# Mutating a minibinder against a Comamonas Fis family regulator

The target is a Fis family transcriptional regulator from Comamonas, or possibly one domain of it: MSRTRFFRSGGKPQGDPLKAINHHHTLLKAQEVADTMQPLRDGFGVMRAGVASHDHYVVVYTIFRIASEIEKQGVVRGLAEHIQQALQACDSYYSRCMCADVWTAHELEFSELDAMANMIELHEFQLKQLTLAELHAAARKLIARTQSTGGEVYRADIDLKNMKPMQQQKQGVPA

The starting design is a 67-residue minibinder: MSKRGKILKKPIVAEINRPEEGRRYRLWIFRARDLDTGEEAYFVDEYNLDTGELRTYPVKVLADVLQ

The predicted pose of the binder on its target:
Amino acid sequence: MSRTRFFRSGGKPQGDPLKAINHHHTLLKAQEVADTMQPLRDGFGVMRAGVASHDHYVVVYTIFRIASEIEKQGVVRGLAEHIQQALQACDSYYSRCMCADVWTAHELEFSELDAMANMIELHEFQLKQLTLAELHAAARKLIARTQSTGGEVYRADIDLKNMKPMQQQKQGVPA
Amino acid sequence: MSKRGKILKKPIVAEINRPEEGRRYRLWIFRARDLDTGEEAYFVDEYNLDTGELRTYPVKVLADVLQ
Repeated sequence: MSRTRFFRSGGKPQGDPLKAINHHHTLLKAQEVADTMQPLRDGFGVMRAGVASHDHYVVVYTIFRIASEIEKQGVVRGLAEHIQQALQACDSYYSRCMCADVWTAHELEFSELDAMANMIELHEFQLKQLTLAELHAAARKLIARTQSTGGEVYRADIDLKNMKPMQQQKQGVPA
Repeated sequence: MSKRGKILKKPIVAEINRPEEGRRYRLWIFRARDLDTGEEAYFVDEYNLDTGELRTYPVKVLADVLQ
């Protein structure tokens, strides 16, 4: 058997392109799921405490809208009713907090808390079923739709721990 | 399964559909309360449509891996 050499013009491959492609097409690692869930958990925690700012709400609401886009992808589906219940809870909470363009922090009602807490668990399940590419695609679809209407989307560079909680309008107890 | 405590709601019927990776699953996601502790959690009965294997596992991610 003769040895055969293949010559390419000049460049050397850097990194393994198959490895990079495989990372985008493999499931999210446990740490990636945890990191993605953390802003949702932190924002929900501040809402439970009754001291959430408008920005905390936007983070939580945006993530539940991403959950809706993930449902539409069809890789993991069957959660539409629970997603809608969480989004309805967000709308109810928003209506209480936003009055005459002034945001005032309020506590979650029990039904709102229940719907959101349930969807947080189900969203984590969604993420475990996804690749990075699929999560990014869902987020891109939401961003594009929101930008075409002039709305706001959660920004990944917002650090929720550095956001100032609202002063209490009434006594809340952190969980 | 009967030791999970009381099932609280009609199960959610869901699917995972990745046929090229052999992951075609029918899921029953149900909420149950542990009768001893009172704690509620979601659980998944995962049925592989290709192999017939059934797995049951909680939805909850392991606590805090950022220690």

The site combines a target loop, Gly74 to Leu79, and the neighboring Glu81 and His82 with a helical face running from Asn118 to Gln129. On that face, hydrophobic Leu122 and Phe125 lie among the charged Glu121, Glu124 and Lys128.

At the start, the binder's first strand follows the loop, with binder Glu15 and Asn17 making backbone hydrogen bonds to target Arg77 and Val75, respectively. Its other strands cover the helical face. Each round mutates the best design so far, called the baseline. All structures and binding effects described here come from computation, and none has been measured.

Round 1. The pair p.Tyr57Arg/p.Val59Asn is expected to reduce affinity. In the baseline, both of these fourth-strand residues rest against target Phe125, and Val59 also makes a backbone hydrogen bond with target Lys128. The variant cannot be placed reliably, so its contacts are unknown. Polar side chains plausibly make a poorer cover for the aromatic ring, and the starting design stays.

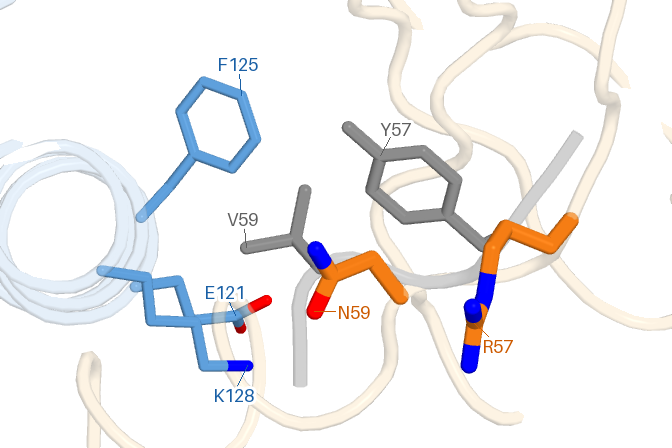
The p.Tyr57Arg/p.Val59Asn variant is laid onto the baseline pose, with old side chains in gray, new ones in orange, and target Glu121, Phe125 and Lys128 in blue. The close-ups each come from a single predicted structure, whose polar contacts are dashed; the text goes by what most predictions agree on, which may be fewer bonds.

Round 2. The calculation disfavors p.Arg31Tyr/p.Tyr42Asn. Binder Arg31, on the second strand, forms a salt bridge with target Glu121, while Tyr42, on the third, lies against target Asn118, Glu121 and Leu122. No dependable pose emerges for the variant. Losing either the charge or the broad ring could be responsible, and neither mutation is kept.

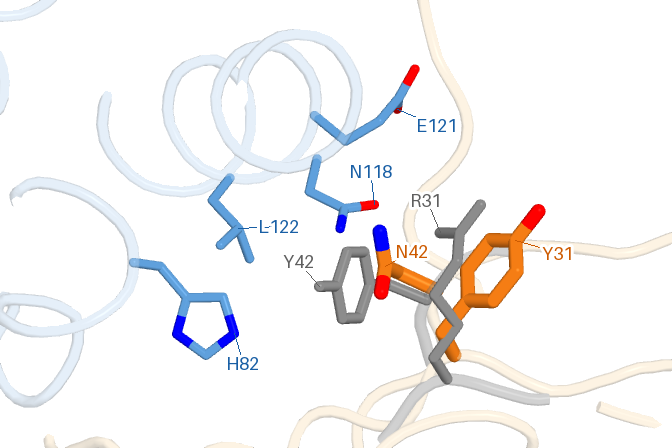
The p.Arg31Tyr/p.Tyr42Asn mutations appear with target His82, Asn118, Glu121 and Leu122.

Round 3. With p.Glu15Trp/p.Arg31Lys/p.Leu66Arg, predicted affinity is about the same, and the baseline stands. Binder Trp15 keeps the backbone bond to target Arg77 but trades the salt bridge with it for packing against Arg77 and Gly78. Binder Lys31 hydrogen bonds to target Asn118 instead of pairing with Glu121, and loop position 66 has no lasting contact either way. Elsewhere, binder Tyr42 gains a hydrogen bond to target Asn118, and binder Ile12 leaves target Leu79. These exchanges may roughly cancel.

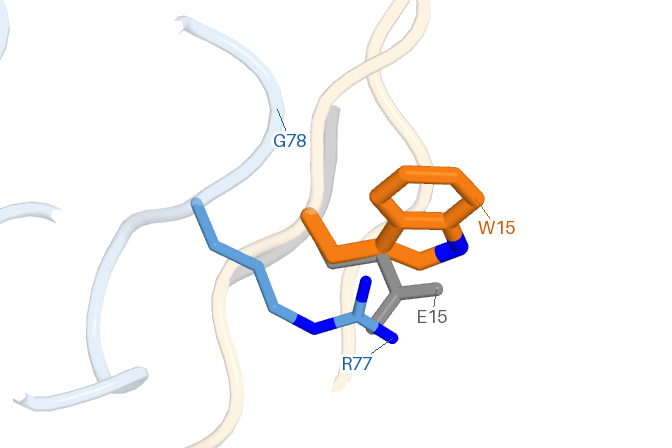
The p.Glu15Trp mutation is shown beside target Arg77 and Gly78.

Round 4. At the same positions, p.Glu15Val/p.Arg31Asn/p.Leu66Gln is disfavored and dropped. Its placement is uncertain, but neutral side chains cannot form the baseline's salt bridges to target Arg77 and Glu121. Round 3 gives up those bridges at no clear cost, so the difference may be that the shorter valine and asparagine offer less in return.

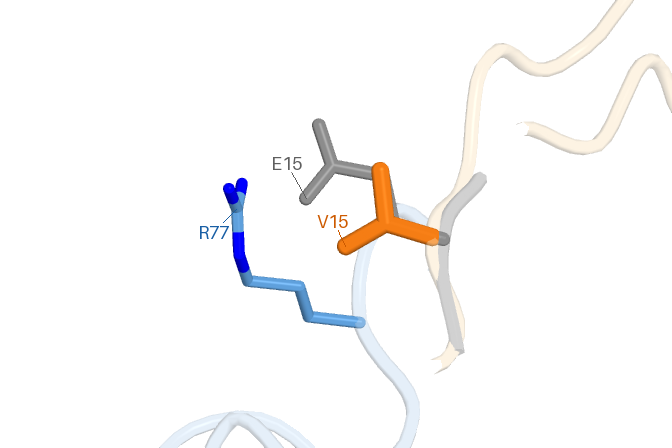
The p.Glu15Val mutation is shown with target Arg77.

Round 5. The pair p.Glu46Gln/p.Pro58Ala is expected to enhance affinity greatly and becomes the baseline. Neither position, on the third and fourth strands respectively, holds a steady target contact before or after, yet the pose shifts. Binder Lys9 and Tyr42 gain hydrogen bonds to target Asn118 and Glu121, respectively, and binder Lys10 forms a salt bridge with target Glu81. Meanwhile, binder Ile12, Ile29 and Arg31 lose their respective contacts with target Leu79, Phe125 and Glu121. Removing a strand proline or a charge may let the sheet settle differently, though the contacts do not establish the cause.

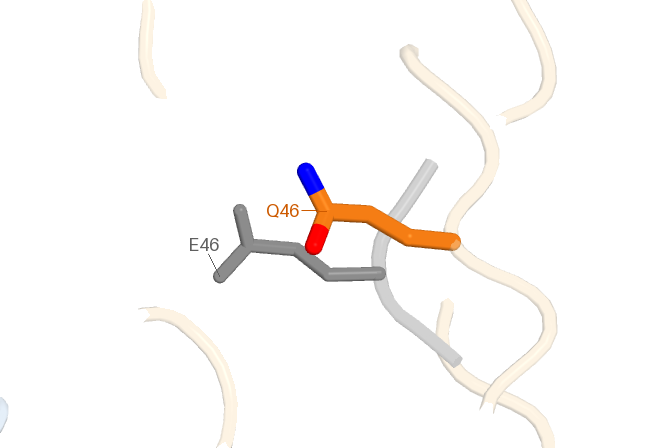
The p.Glu46Gln mutation is shown with no target residue near enough to draw.

Round 6. Affinity is expected to fall with p.Phe30Tyr/p.Ala41Met, which is set aside. These positions on the second and third strands do not engage the target in either design. The recently gained interactions of binder Lys9 and Lys10 disappear, while binder Arg31 picks up a hydrogen bond to target Asn118. The effect looks indirect, perhaps arising from larger side chains altering the binder's own packing.

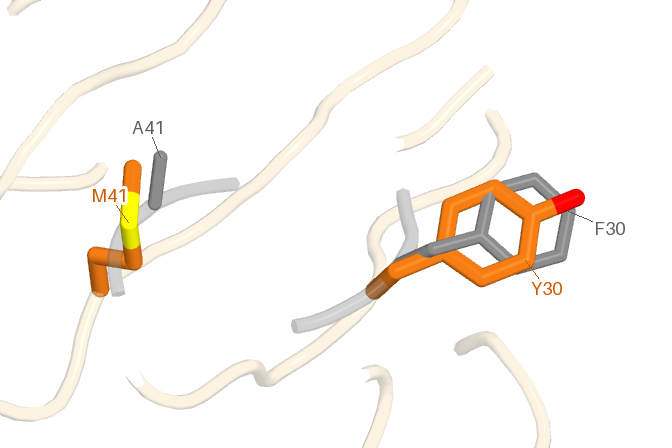
The p.Phe30Tyr/p.Ala41Met mutations are shown with no target residue within drawing range.

Round 7. The calculation favors p.Val61Phe/p.Val65Ala, and both mutations carry forward. They sit in the binder's C-terminal loop, where position 61 has no stable target contact and position 65 touches target Phe125 as either valine or alanine. Binder Ala14 and Ile16 now also reach that ring. Binder Asn17 takes over from Glu15 in packing against target Arg77, while binder Lys9 and Lys10 release target Asn118 and Glu81. The smaller alanine may let the first strand approach the helix, although its effect cannot be separated from that of binder Phe61.

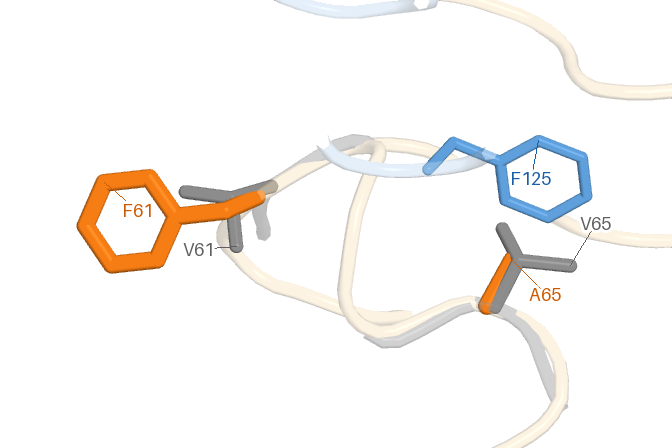
The p.Val61Phe/p.Val65Ala mutations appear with target Phe125.

Round 8. The combination p.Arg18Lys/p.Arg23Glu/p.Ala63Gly is expected to reduce affinity sharply and is discarded. On the first strand, Lys18 preserves arginine's contacts with target Val75 and the Gln129 backbone but lacks its salt bridge to target Glu134. Second-strand position 23 loses a faint contact with target Gln129. In the binder's loop, Ala63 nestles against target Glu124, Phe125 and Lys128, whereas glycine only grazes the latter pair. Binder Ala14 also leaves target Phe125, and binder Lys9 loses a salt bridge to target Asp114. Both weaker charge pairing and looser packing could contribute.

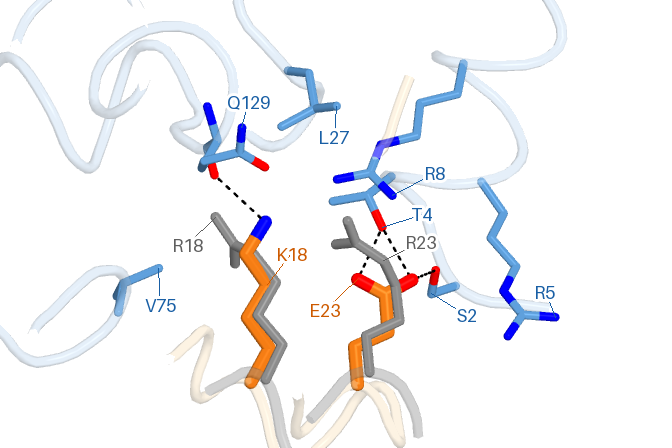
The p.Arg18Lys/p.Arg23Glu mutations are drawn with nearby target residues, including Leu27, Val75 and Gln129.

Round 9. The set p.Ile16Phe/p.Glu20Phe/p.Phe30His is favored and becomes the baseline. On the first strand, Ile16 touches target Val76, Phe125 and Gln129, while its replacement retains only Gln129. Binder positions 20, in a loop, and 30 remain without steady target contacts. Binder Asn17 gains a hydrogen bond to the backbone of target Gly74 but stops leaning on Arg77. Binder Lys9 and Leu62 also part from target Asp114 and Phe125, respectively. The new hydrogen bond may help, but the contacts do not readily explain the gain.

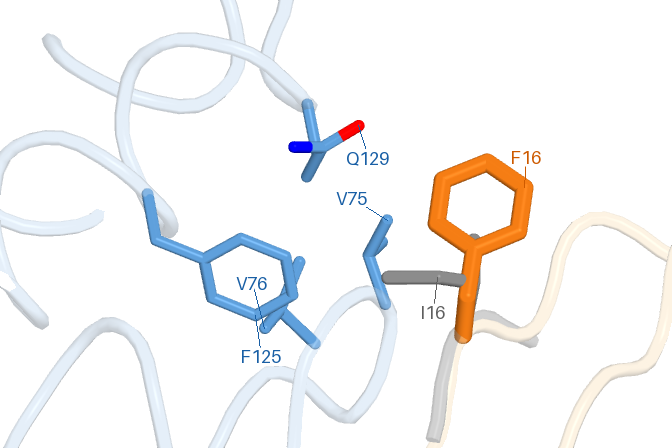
The p.Ile16Phe mutation is shown among target Val75, Val76, Phe125 and Gln129.

Round 10. Introducing p.Phe16Leu/p.Ala63Ser leaves expected affinity essentially unchanged, so the baseline remains. Binder position 16 moves its contact from target Gln129 to Val75. Binder Ser63 keeps alanine's packing against target Glu124 and Lys128, adds Phe125, and hydrogen bonds to Lys128. Binder Leu62 and Leu66 also reach target Phe125, and binder Lys9 regains target Asp114, but the hydrogen bond to target Gly74 goes. A busier interface need not mean better predicted binding.

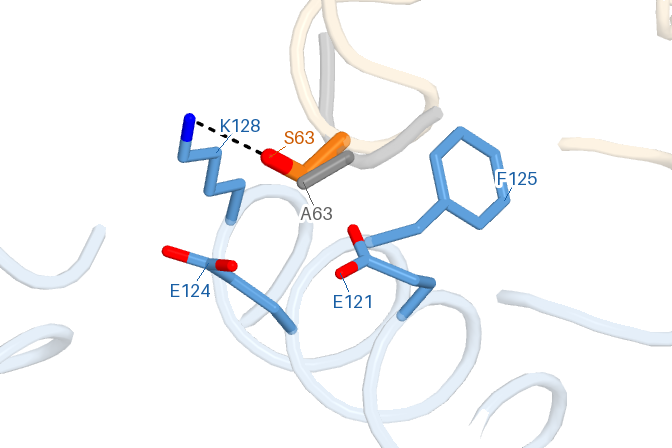
The p.Ala63Ser mutation appears with target Glu121, Glu124, Phe125 and Lys128.

Round 11. The calculation strongly disfavors p.Met1Arg/p.Ala63Lys, and it is not retained. Binder Met1 has no regular target partner, whereas Ala63 fits against target Glu124 and Lys128. The variant has no trustworthy pose. A long, positive side chain at 63 might crowd the helix and repel target Lys128, although the N-terminal mutation cannot be ruled out.

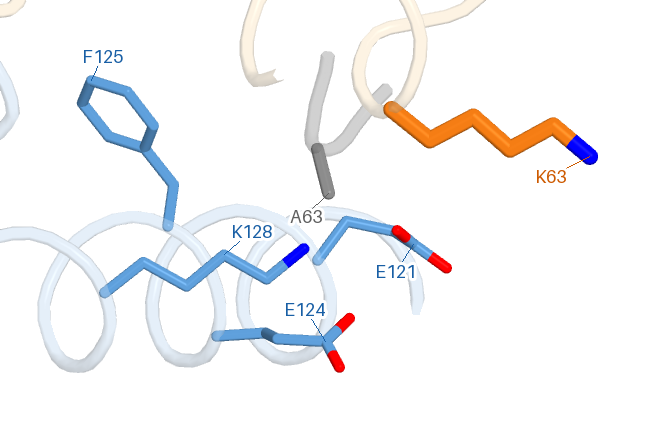
The p.Ala63Lys mutation is drawn beside target Glu121, Glu124, Phe125 and Lys128.

Round 12. A large reduction in affinity is expected from p.Ile12Met/p.Ala63Met, so the baseline holds. Binder Ile12, on the first strand, lies against target His82 and Leu122, and the variant's contacts cannot be resolved. Methionine keeps both positions hydrophobic, which suggests a problem of shape: it lacks isoleucine's branching at 12 and needs much more room than alanine at 63.

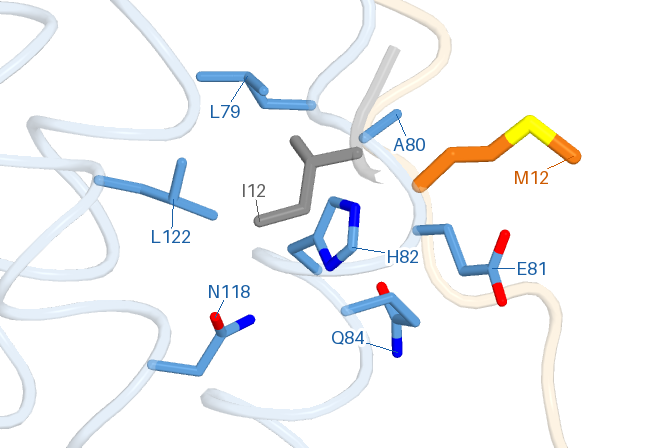
The p.Ile12Met mutation is overlaid on the baseline pose near target residues including Leu79, His82, Asn118 and Leu122.

Round 13. The combination p.Lys10Arg/p.Val13Pro/p.Glu15Leu is heavily disfavored and left behind. In the baseline, loop residue Lys10 just brushes target Glu81, and first-strand Val13 skims target Arg77 to Leu79. Binder Glu15 holds target Arg77 through both backbone and side chain. The calculation settles on no clear arrangement for the variant. Leucine cannot supply the salt bridge, and proline, lacking a backbone NH, may distort the strand that pairs with the target loop.

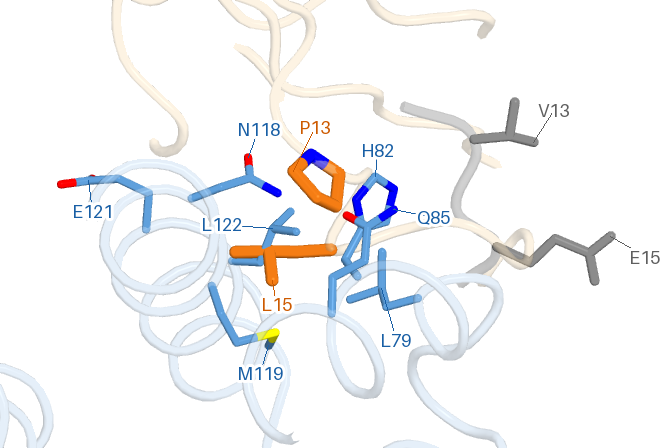
The p.Val13Pro/p.Glu15Leu mutations are laid onto the baseline pose, with target residues including Leu79, His82, Glu121 and Leu122.

Round 14. The pair p.Ala63Tyr/p.Leu66Tyr is expected to reduce affinity substantially and is rejected. In the baseline's C-terminal loop, Ala63 meets target Glu124 and Lys128, and Leu66 meets target Gln129. Where the tyrosines would sit is uncertain, but their rings may be too bulky for a loop lying so close to the helix.

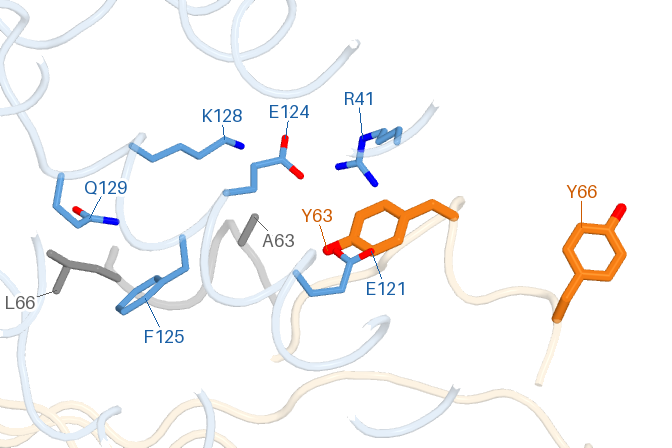
The p.Ala63Tyr/p.Leu66Tyr variant is superimposed on the baseline pose beside target residues including Glu124, Phe125, Lys128 and Gln129.

Round 15. With p.Asn17Tyr/p.Arg18Ile/p.Ala65Ile, expected affinity drops steeply, and the baseline is kept. No reliable complex is predicted. The mutations replace binder Asn17, which bonds to target Gly74 and Val75, and binder Arg18, which bonds to target Gln129 and Glu134. They also add bulk at binder position 65, next to target Phe125. Lost polar interactions, crowding or both could account for the result.

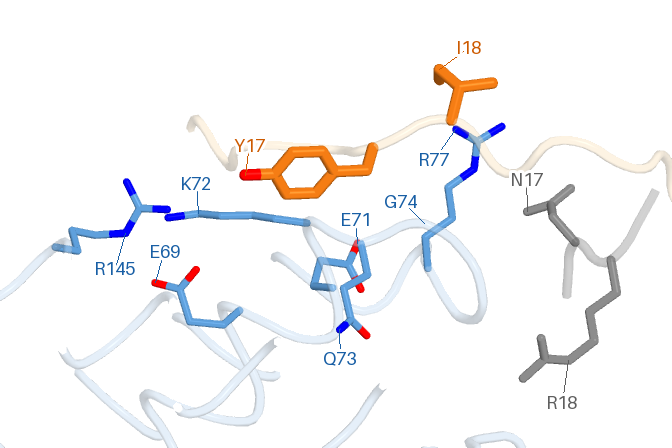
The p.Asn17Tyr/p.Arg18Ile mutations are overlaid on the baseline pose with target residues including Lys72, Gln73, Gly74 and Arg77.

Round 16. The calculation strongly disfavors p.Phe16Ala/p.Ala63Ser/p.Asp64Phe, leaving the baseline in place. The variant's binding geometry is unresolved. Serine at 63 is tolerated in round 10, so suspicion falls on its companions. Alanine removes the ring that binder Phe16 sets against target Gln129, and phenylalanine at loop position 64 cannot reproduce aspartate's salt bridge to target Lys128.

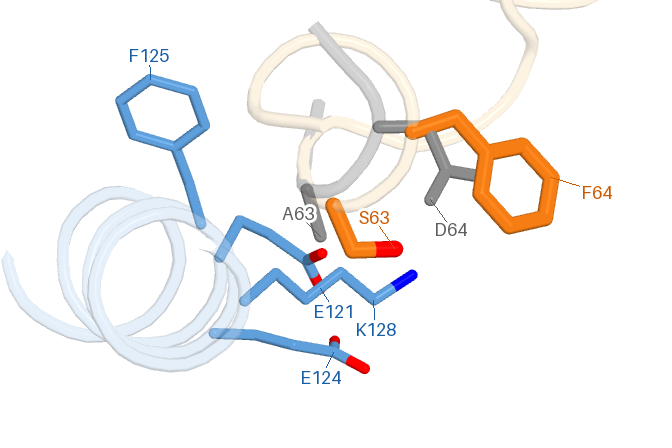
The p.Ala63Ser/p.Asp64Phe mutations are laid onto the baseline pose beside target Glu121, Glu124, Phe125 and Lys128.

The best design overall comes from round 9 and is expected to have much higher affinity than the start. It carries p.Ile16Phe/p.Glu20Phe/p.Phe30His/p.Glu46Gln/p.Pro58Ala/p.Val61Phe/p.Val65Ala, and its interface is predicted with confidence.

Its sequence is: MSKRGKILKKPIVAEFNRPFEGRRYRLWIHRARDLDTGEEAYFVDQYNLDTGELRTYAVKFLADALQ

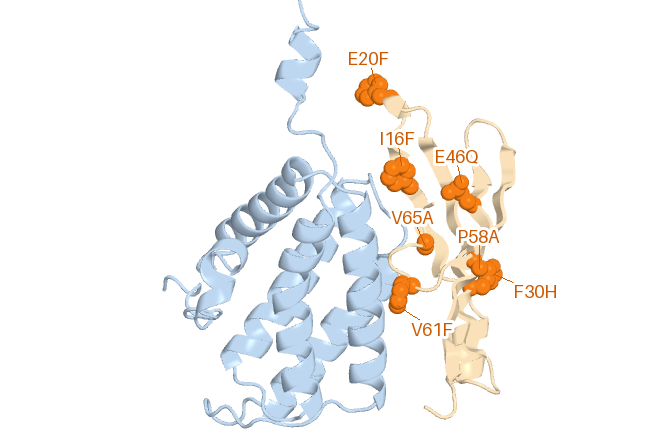
The whole final complex shows the target in pale blue and the binder in pale orange, with side chains that differ from the start as orange spheres.

Against this target, the predictions favor a binder strand that pairs with the backbone of target Val75 and Arg77. Along it, binder Glu15 complements target Arg77, although tryptophan is tolerated in one combination. Binder Asn17 offers a hydrogen bond to target Gly74, and the long, positive Arg18 reaches target Gln129 and Glu134. Hydrophobic binder residues supply the packing: Ile12 against target His82 and Leu122, Ala14 and Leu27 against target Phe125, and Phe16 against target Gln129. Leucine also appears acceptable at 16.

The predictions also favor a binder loop lying close to the target helix, with leucines at 62 and 66, alanine or serine at 63, alanine at 65, and an acidic residue at 64 facing target Lys128. Binder Gln46 and Ala58 are worth keeping together, since they bring the largest predicted gain without steady target contacts of their own.

The disfavored designs suggest avoiding glycine or large side chains at binder position 63, proline within the first strand, and loss of the polar groups at 17, 18 and 64. Because every round changes several residues at once, these preferences remain inferences from combinations.